Single swaps in a minibinder against a putative Owenweeksia antitoxin

The target was a putative antitoxin component of a toxin-antitoxin system, from the TIGR02293 family, in Owenweeksia hongkongensis. The sequence used may represent one domain of the protein. The site lay toward its C-terminal end, where helices and neighboring loops offered nonpolar side chains alongside exposed backbone.

Target sequence: MNWEVKTKFVHLTANDVVMDNEKVSNSGTNYTYLGGTTQVNEPSEAYGTHSRIKLIRRGLPVQSLTIFLKESGLNRQELGHILQVSPRTMQRYDSNQMLPINVTEKLLMLNDLFEKANDVLGGDSKNISGWLHSTVPALGNQRPLDLLDTYQGFNEVMKVLGRIEWGIAS

Starting binder, 80 residues: MDEEERRERYKELRYDFVKFMWENRDRYGDDYTAFVLAAFSELRKTDPDVDVEDFARLAAAYFGAPYPRFLKIVEEYRRR

This is the structural model for those sequences.
Amino acid sequence: MNWEVKTKFVHLTANDVVMDNEKVSNSGTNYTYLGGTTQVNEPSEAYGTHSRIKLIRRGLPVQSLTIFLKESGLNRQELGHILQVSPRTMQRYDSNQMLPINVTEKLLMLNDLFEKANDVLGGDSKNISGWLHSTVPALGNQRPLDLLDTYQGFNEVMKVLGRIEWGIAS
Amino acid sequence: MDEEERRERYKELRYDFVKFMWENRDRYGDDYTAFVLAAFSELRKTDPDVDVEDFARLAAAYFGAPYPRFLKIVEEYRRR
């Protein structure tokens, strides 16, 4: 996997974690994604399959959902559908809780999609959200958003983004 | 034009194309010819030298349809 592809996905040094003079005093590396920032132990753990599995098992903090909603242009119902979590369950998470493994994994997959869409469609979250909410003929006139509740639908959306990226005719 | 400049120009076209398509999806109904021509016309306002072949490839990727169809649509427009 290319280092450049992972840069938005992982914030790798303590030097990159100074926000509003609230620097985290630790030797770890922060992992930054659309849903916020979390700490990983080593840079290689952030970029490899092994480190992603460790992150998934540890879970993302509940605040990741709130930040993701704010930054993605998705509403709670839409995000819940993708994550397969009811809006009621999402509201019931304790503020000190880590997200369950399955929810964490789906949120990270969705973050991967947003990173790809950012590269392909431009860095404005409204452009990404707008595309996700529009019917796309290459997806059988379905909205990309409506395909993200399954791994196969996620892959089809990623393939269309790849074709758009490189100007590959079908 | 060198390879890096061409890639950057395609990237800008790609961003503008996809933005136009999602913003205007509801204006053209099933008239995909009108929709594609509107996109081409709009993109030319920013870049009069839009590469017709790059545009047609981008349209083909977006619609999931053969590239020659979109090349023909744009070429017929230019004859007006």

All structures and outcomes here were computed, so any effect on binding, however reasonable it looks, remains an unmeasured prediction.

At the start, the binder's first helix placed Y10, R14, Y15, V18 and W22 against the target, covering residues that included V120, L121, N127, W131 and I164. From its third helix, R57, A60 and A61 met the target between R163 and A169, while Y62 and F63 lay against the loop at P137. Each variant made one swap in the running best, initially the starting design.

The first variant, V18->F, was predicted to destabilize the complex. Valine in the binder's first helix had rested against target L121 and W131, and phenylalanine touched the same residues. The larger ring gained no new partner and may have fitted the space less well, although the contacts alone did not explain the loss. V18 stayed.

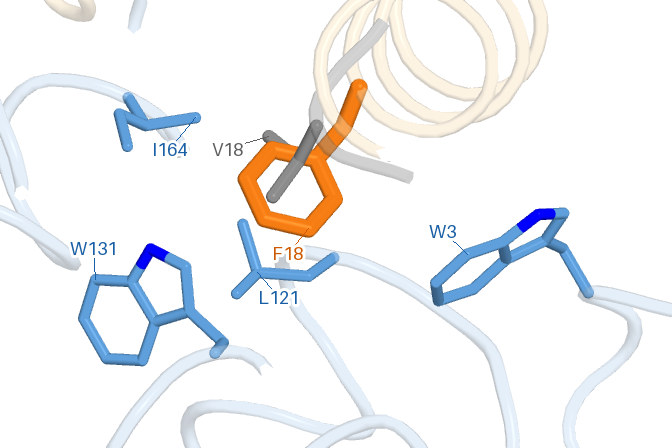
V18->F near target L121, W131 and I164, with the old side chain in gray, the new one in orange and target residues in blue. Each close-up shows one of several predicted models, with close polar atoms joined by dashes; the text counts only contacts that most of the models share.

With V18->W, the modelled interaction got much weaker. Tryptophan still touched target L121 but exchanged W131 for I164, and binder Y10 lost its packing against target W166. A change that far along the helix suggested that the bulky indole had disturbed how the helix sat. The swap was dropped.

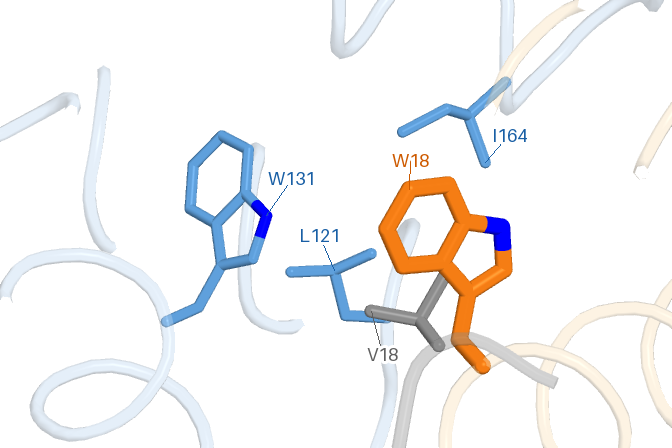
V18->W beside target L121, W131 and I164.

R14->F came out far behind in the prediction. The binder's arginine had donated hydrogen bonds to the backbone of target D119, V120 and E165 while lying against V120, I164 and E165. The variant could not be placed reliably on the target, so its contacts were unknown. Phenylalanine has no side-chain donor for backbone carbonyls, a plausible reason for the loss. R14 was retained.

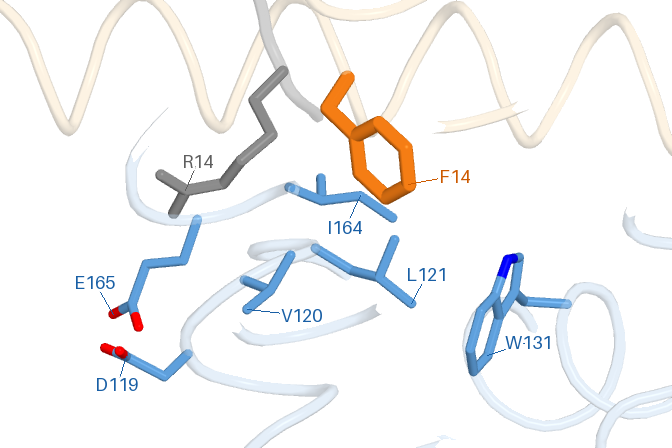
R14->F with target D119, V120, L121, W131, I164 and E165.

The predicted effect of Y15->M was negative. Methionine preserved the tyrosine's packing against target V120, L121 and G122, but not its hydrogen bond to the D119 backbone. In the third helix, binder Y62 lost contact with target P137, and F63 gained a backbone hydrogen bond with target A138. Which of these changes mattered was unclear, and the running best stood.

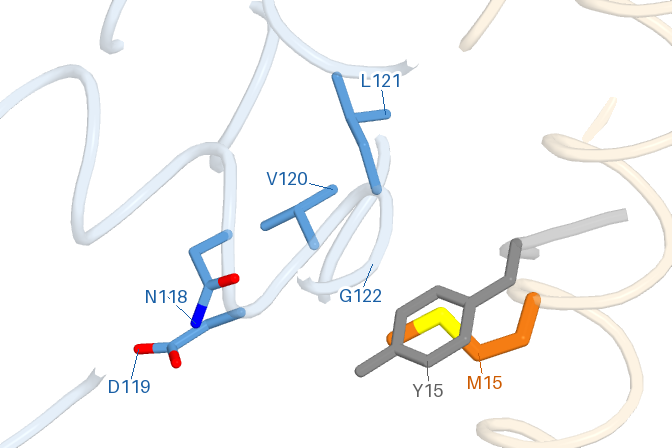
Y15->M along the target stretch from N118 to G122.

A61->T was predicted to be strongly deleterious. Alanine in the binder's third helix had sat against target R163 and I164, and with threonine there was no dependable model of the complex. The helix probably approached too closely here to admit a branched, polar side chain, and threonine is also a poorer helix former. A61 remained.

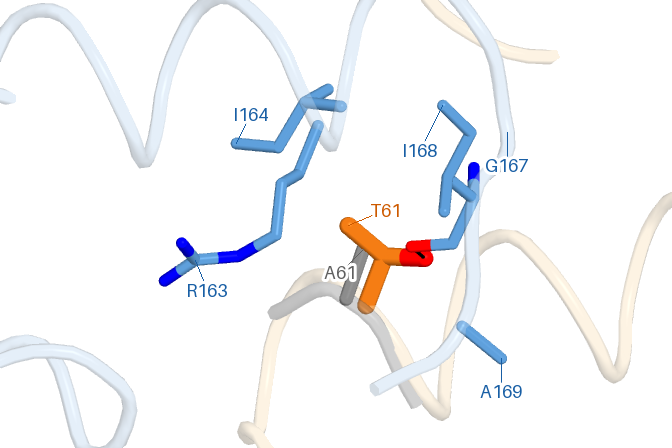
A61->T facing target R163, I164, G167, I168 and A169.

Y15->A was predicted to stabilize the complex. Alanine touched only target L121, giving up the packing on V120 and G122 and the hydrogen bond to D119. The gains appeared elsewhere: binder V18 reached target I164, W22 formed a hydrogen bond to N127, and Y62 added contact with V136. Removing the ring may have let the binder settle more favorably. Since alanine also lacked the D119 bond, its absence was unlikely to be the whole explanation for methionine's result. This variant became the running best.

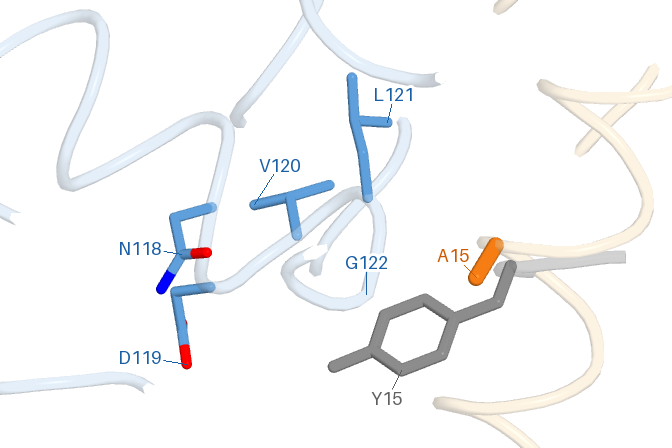
Y15->A next to target N118, D119, V120, L121 and G122.

Y62->W was predicted to be about neutral. Tyrosine had lain against target V136 and P137, with a backbone-to-backbone hydrogen bond to A138, whereas tryptophan packed against I164. Binder Y10, W22 and Y32 picked up contacts with target G167, S134 and P137, respectively. Meanwhile, R14 lost its bond to the V120 backbone, and V18 came away from W131 and I164. Gains and losses apparently balanced, and Y62 was kept.

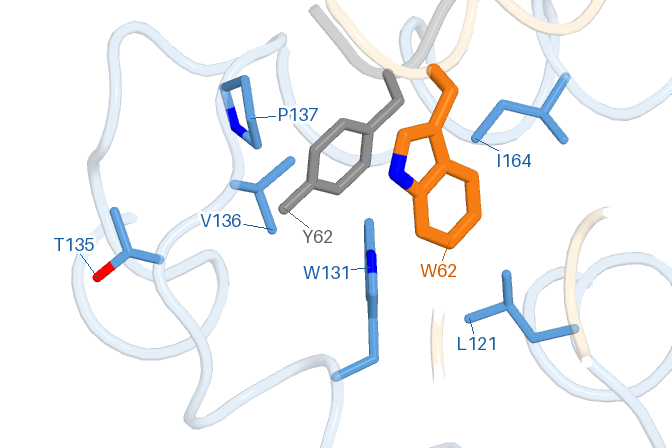
Y62->W among target L121, W131, T135, V136, P137 and I164.

A15->G weakened the modelled interaction considerably. Where the binder's alanine had packed against target L121, glycine only grazed V120 and L121. The missing methyl group probably cost both a nonpolar contact and helix stability, because glycine makes the backbone more flexible. The running best kept A15.

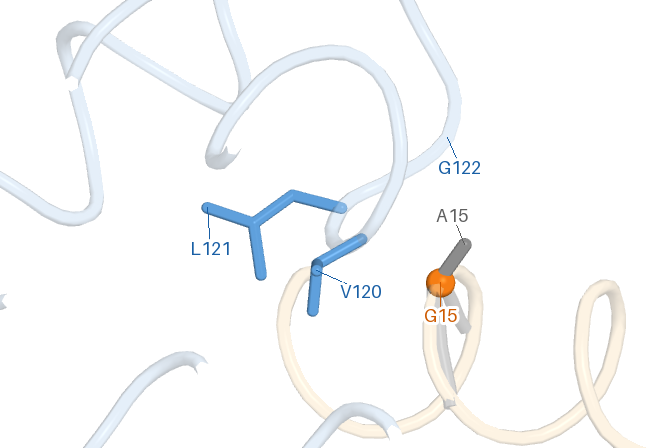
A15->G opposite target V120, L121 and G122.

For V18->I, the predicted effect was strongly negative. Valine had been touching target L121, W131 and I164, but isoleucine kept only L121. One turn along the helix, binder W22 lost its hydrogen bond to N127 and its packing against N127 and W131. New contacts from binder Y10 to target G167 and from Y32 to P137 did not compensate. Together with the aromatic swaps, this suggested a space closely matched to valine, where even one extra carbon was disruptive. V18 again stayed.

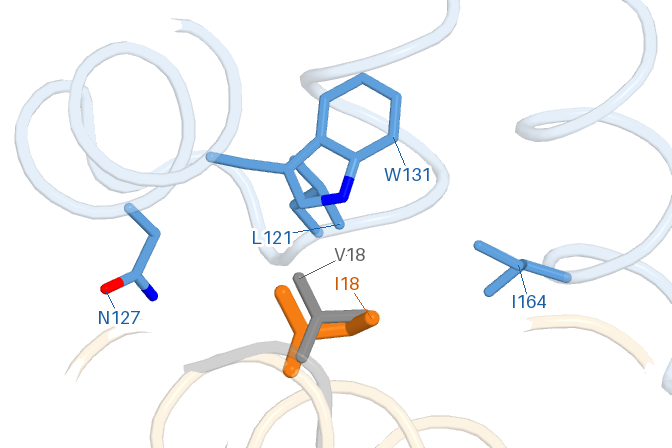
V18->I surrounded by target L121, N127, W131 and I164.

R14->H was predicted to destabilize the complex severely. Arginine had been bonded to the backbone of target D119, V120 and E165, and the histidine variant yielded no trustworthy binding position. Histidine can donate hydrogen bonds, but it is shorter and usually uncharged. Read alongside phenylalanine, the result pointed to a need for arginine's reach and its broad, positively charged donor group. The swap was discarded.

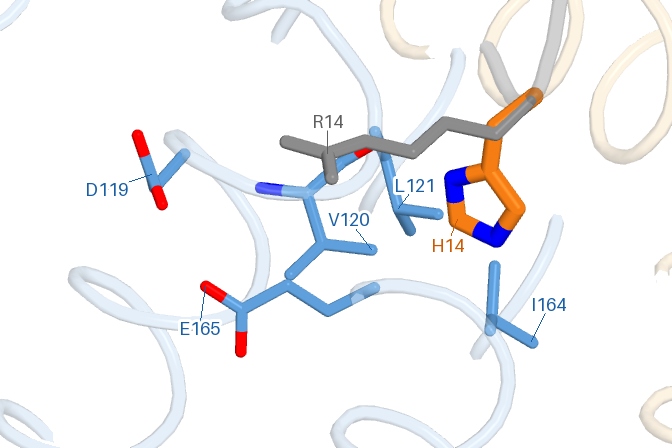
R14->H, with the variant overlaid on the earlier design's pose, near target D119, V120, L121, I164 and E165.

W22->I fell well behind in the prediction. The binder's tryptophan had covered target N127, G130 and W131 and formed a hydrogen bond to N127. Isoleucine retained G130 and W131 but lost N127 entirely. Binder R25 lost its hydrogen bonds to target T135 while gaining a contact with S134, and V18 lost I164. Nonpolar character alone seemed insufficient without the indole's flat face and NH donor, so W22 was retained.

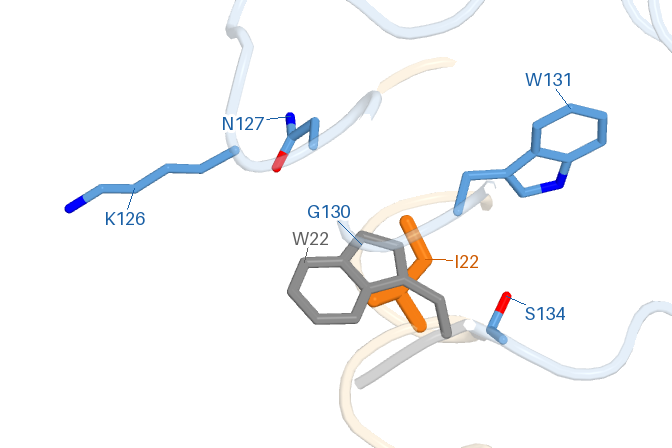
W22->I against target K126, N127, G130, W131 and S134.

Y10->R was predicted to be beneficial. Tyrosine in the binder's first helix had bonded to the backbone of target I164 and G167 and leaned on W166. Arginine instead packed against I168 and bonded to its backbone. Binder R14 also gained contact with I168, the A15 backbone formed a hydrogen bond to N127, and Y32 reached P137. In exchange, R14 lost its bond to the E165 backbone, V18 left I164, and A60 left A169. Arginine's flexible stem and donor tip may have suited this end of the target, though the benefit could not be pinned on one contact. The variant, carrying R10 and A15, became the running best.

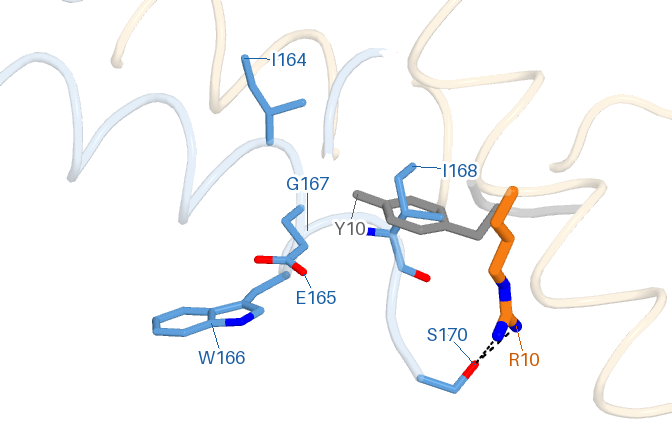
Y10->R near target I164, E165, W166, G167, I168 and S170.

The modelled interaction became far weaker with W22->G. Tryptophan had spanned target K126, N127, G130 and W131 and bonded to N127, while glycine merely brushed S134. Binder A15 lost its backbone bond to N127, R25 its bond to the T135 backbone, and Y32 its contact with P137. Only a contact between binder K11 and target D119 was gained. As with isoleucine, removing the indole appeared to loosen neighboring interactions too. The running best was unchanged.

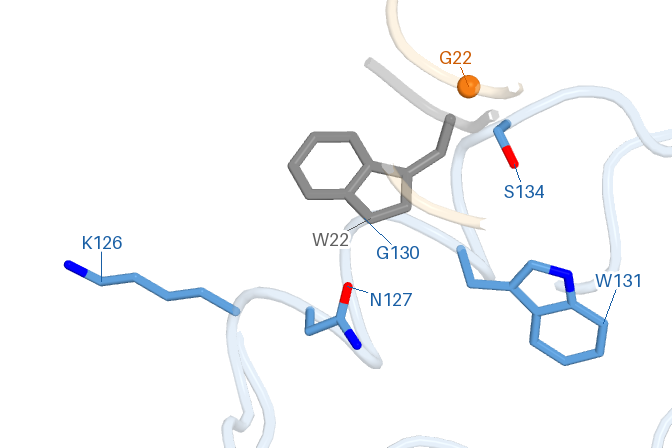
W22->G with target K126, N127, G130, W131 and S134.

A15->Q left the prediction essentially unchanged. Glutamine preserved the backbone hydrogen bond to target N127 and added packing against L121 and G122, while binder R10 lost its bond to the I168 backbone. The position could therefore hold a longer side chain, at least with R10 present, and size alone did not explain its preferences. A15 was carried forward.

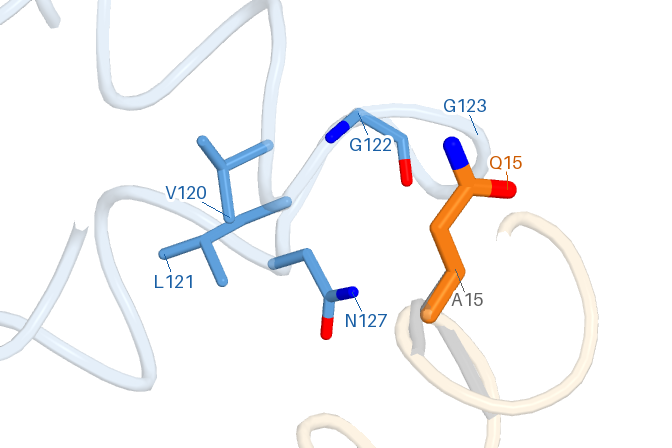
A15->Q, with the old binder overlaid on the new pose, beside target V120, L121, G122, G123 and N127.

L58->F had a large negative effect in the prediction. Leucine in the binder's third helix had packed against target I168, and the phenylalanine variant had no convincing placement on the target. The rigid ring may have crowded the interface or the binder's own helices, but no contacts were available to tell. L58 was kept.

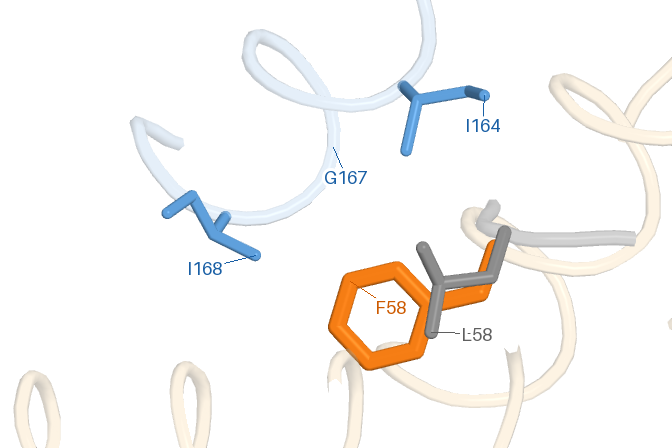
L58->F close to target I164, G167 and I168.

The best design overall carried Y10->R + Y15->A. It came out far ahead of the start in the prediction, with a confidently modelled interface.

Final binder: MDEEERRERRKELRADFVKFMWENRDRYGDDYTAFVLAAFSELRKTDPDVDVEDFARLAAAYFGAPYPRFLKIVEEYRRR

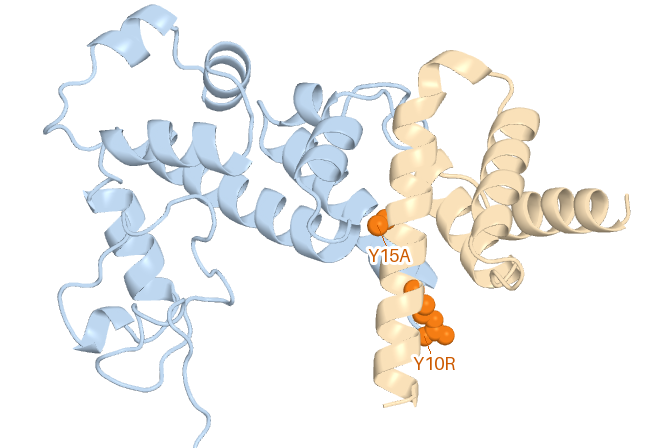
The whole final complex, with the target in pale blue, the binder in pale orange and the side chains that differ from the start as orange spheres.

For this target, the predictions favored a first helix combining backbone recognition with closely fitted packing. It needed arginine at binder position 14 to reach the target backbone at V120, valine at 18 against L121 and W131, and tryptophan at 22 across K126, N127, G130 and W131. Arginine was preferred to tyrosine at 10, beside target I168. Position 15 did best with alanine or glutamine, both good helix formers, and less well with tyrosine, methionine or glycine.

In the third helix, the predictions favored a small alanine at 61 against target R163 and I164 and leucine at 58 against I168, with either tyrosine or tryptophan acceptable at 62. The final model also had binder K11 in a salt bridge with target D119, R25 bonded to T135 and N141, and Y32 and F63 against P137, though these positions were never varied. The swaps to avoid, judging by the predictions, were added bulk at 18, 58 or 61, glycine at 15 or 22, and replacements that gave up the donor groups and reach of R14 or the indole of W22.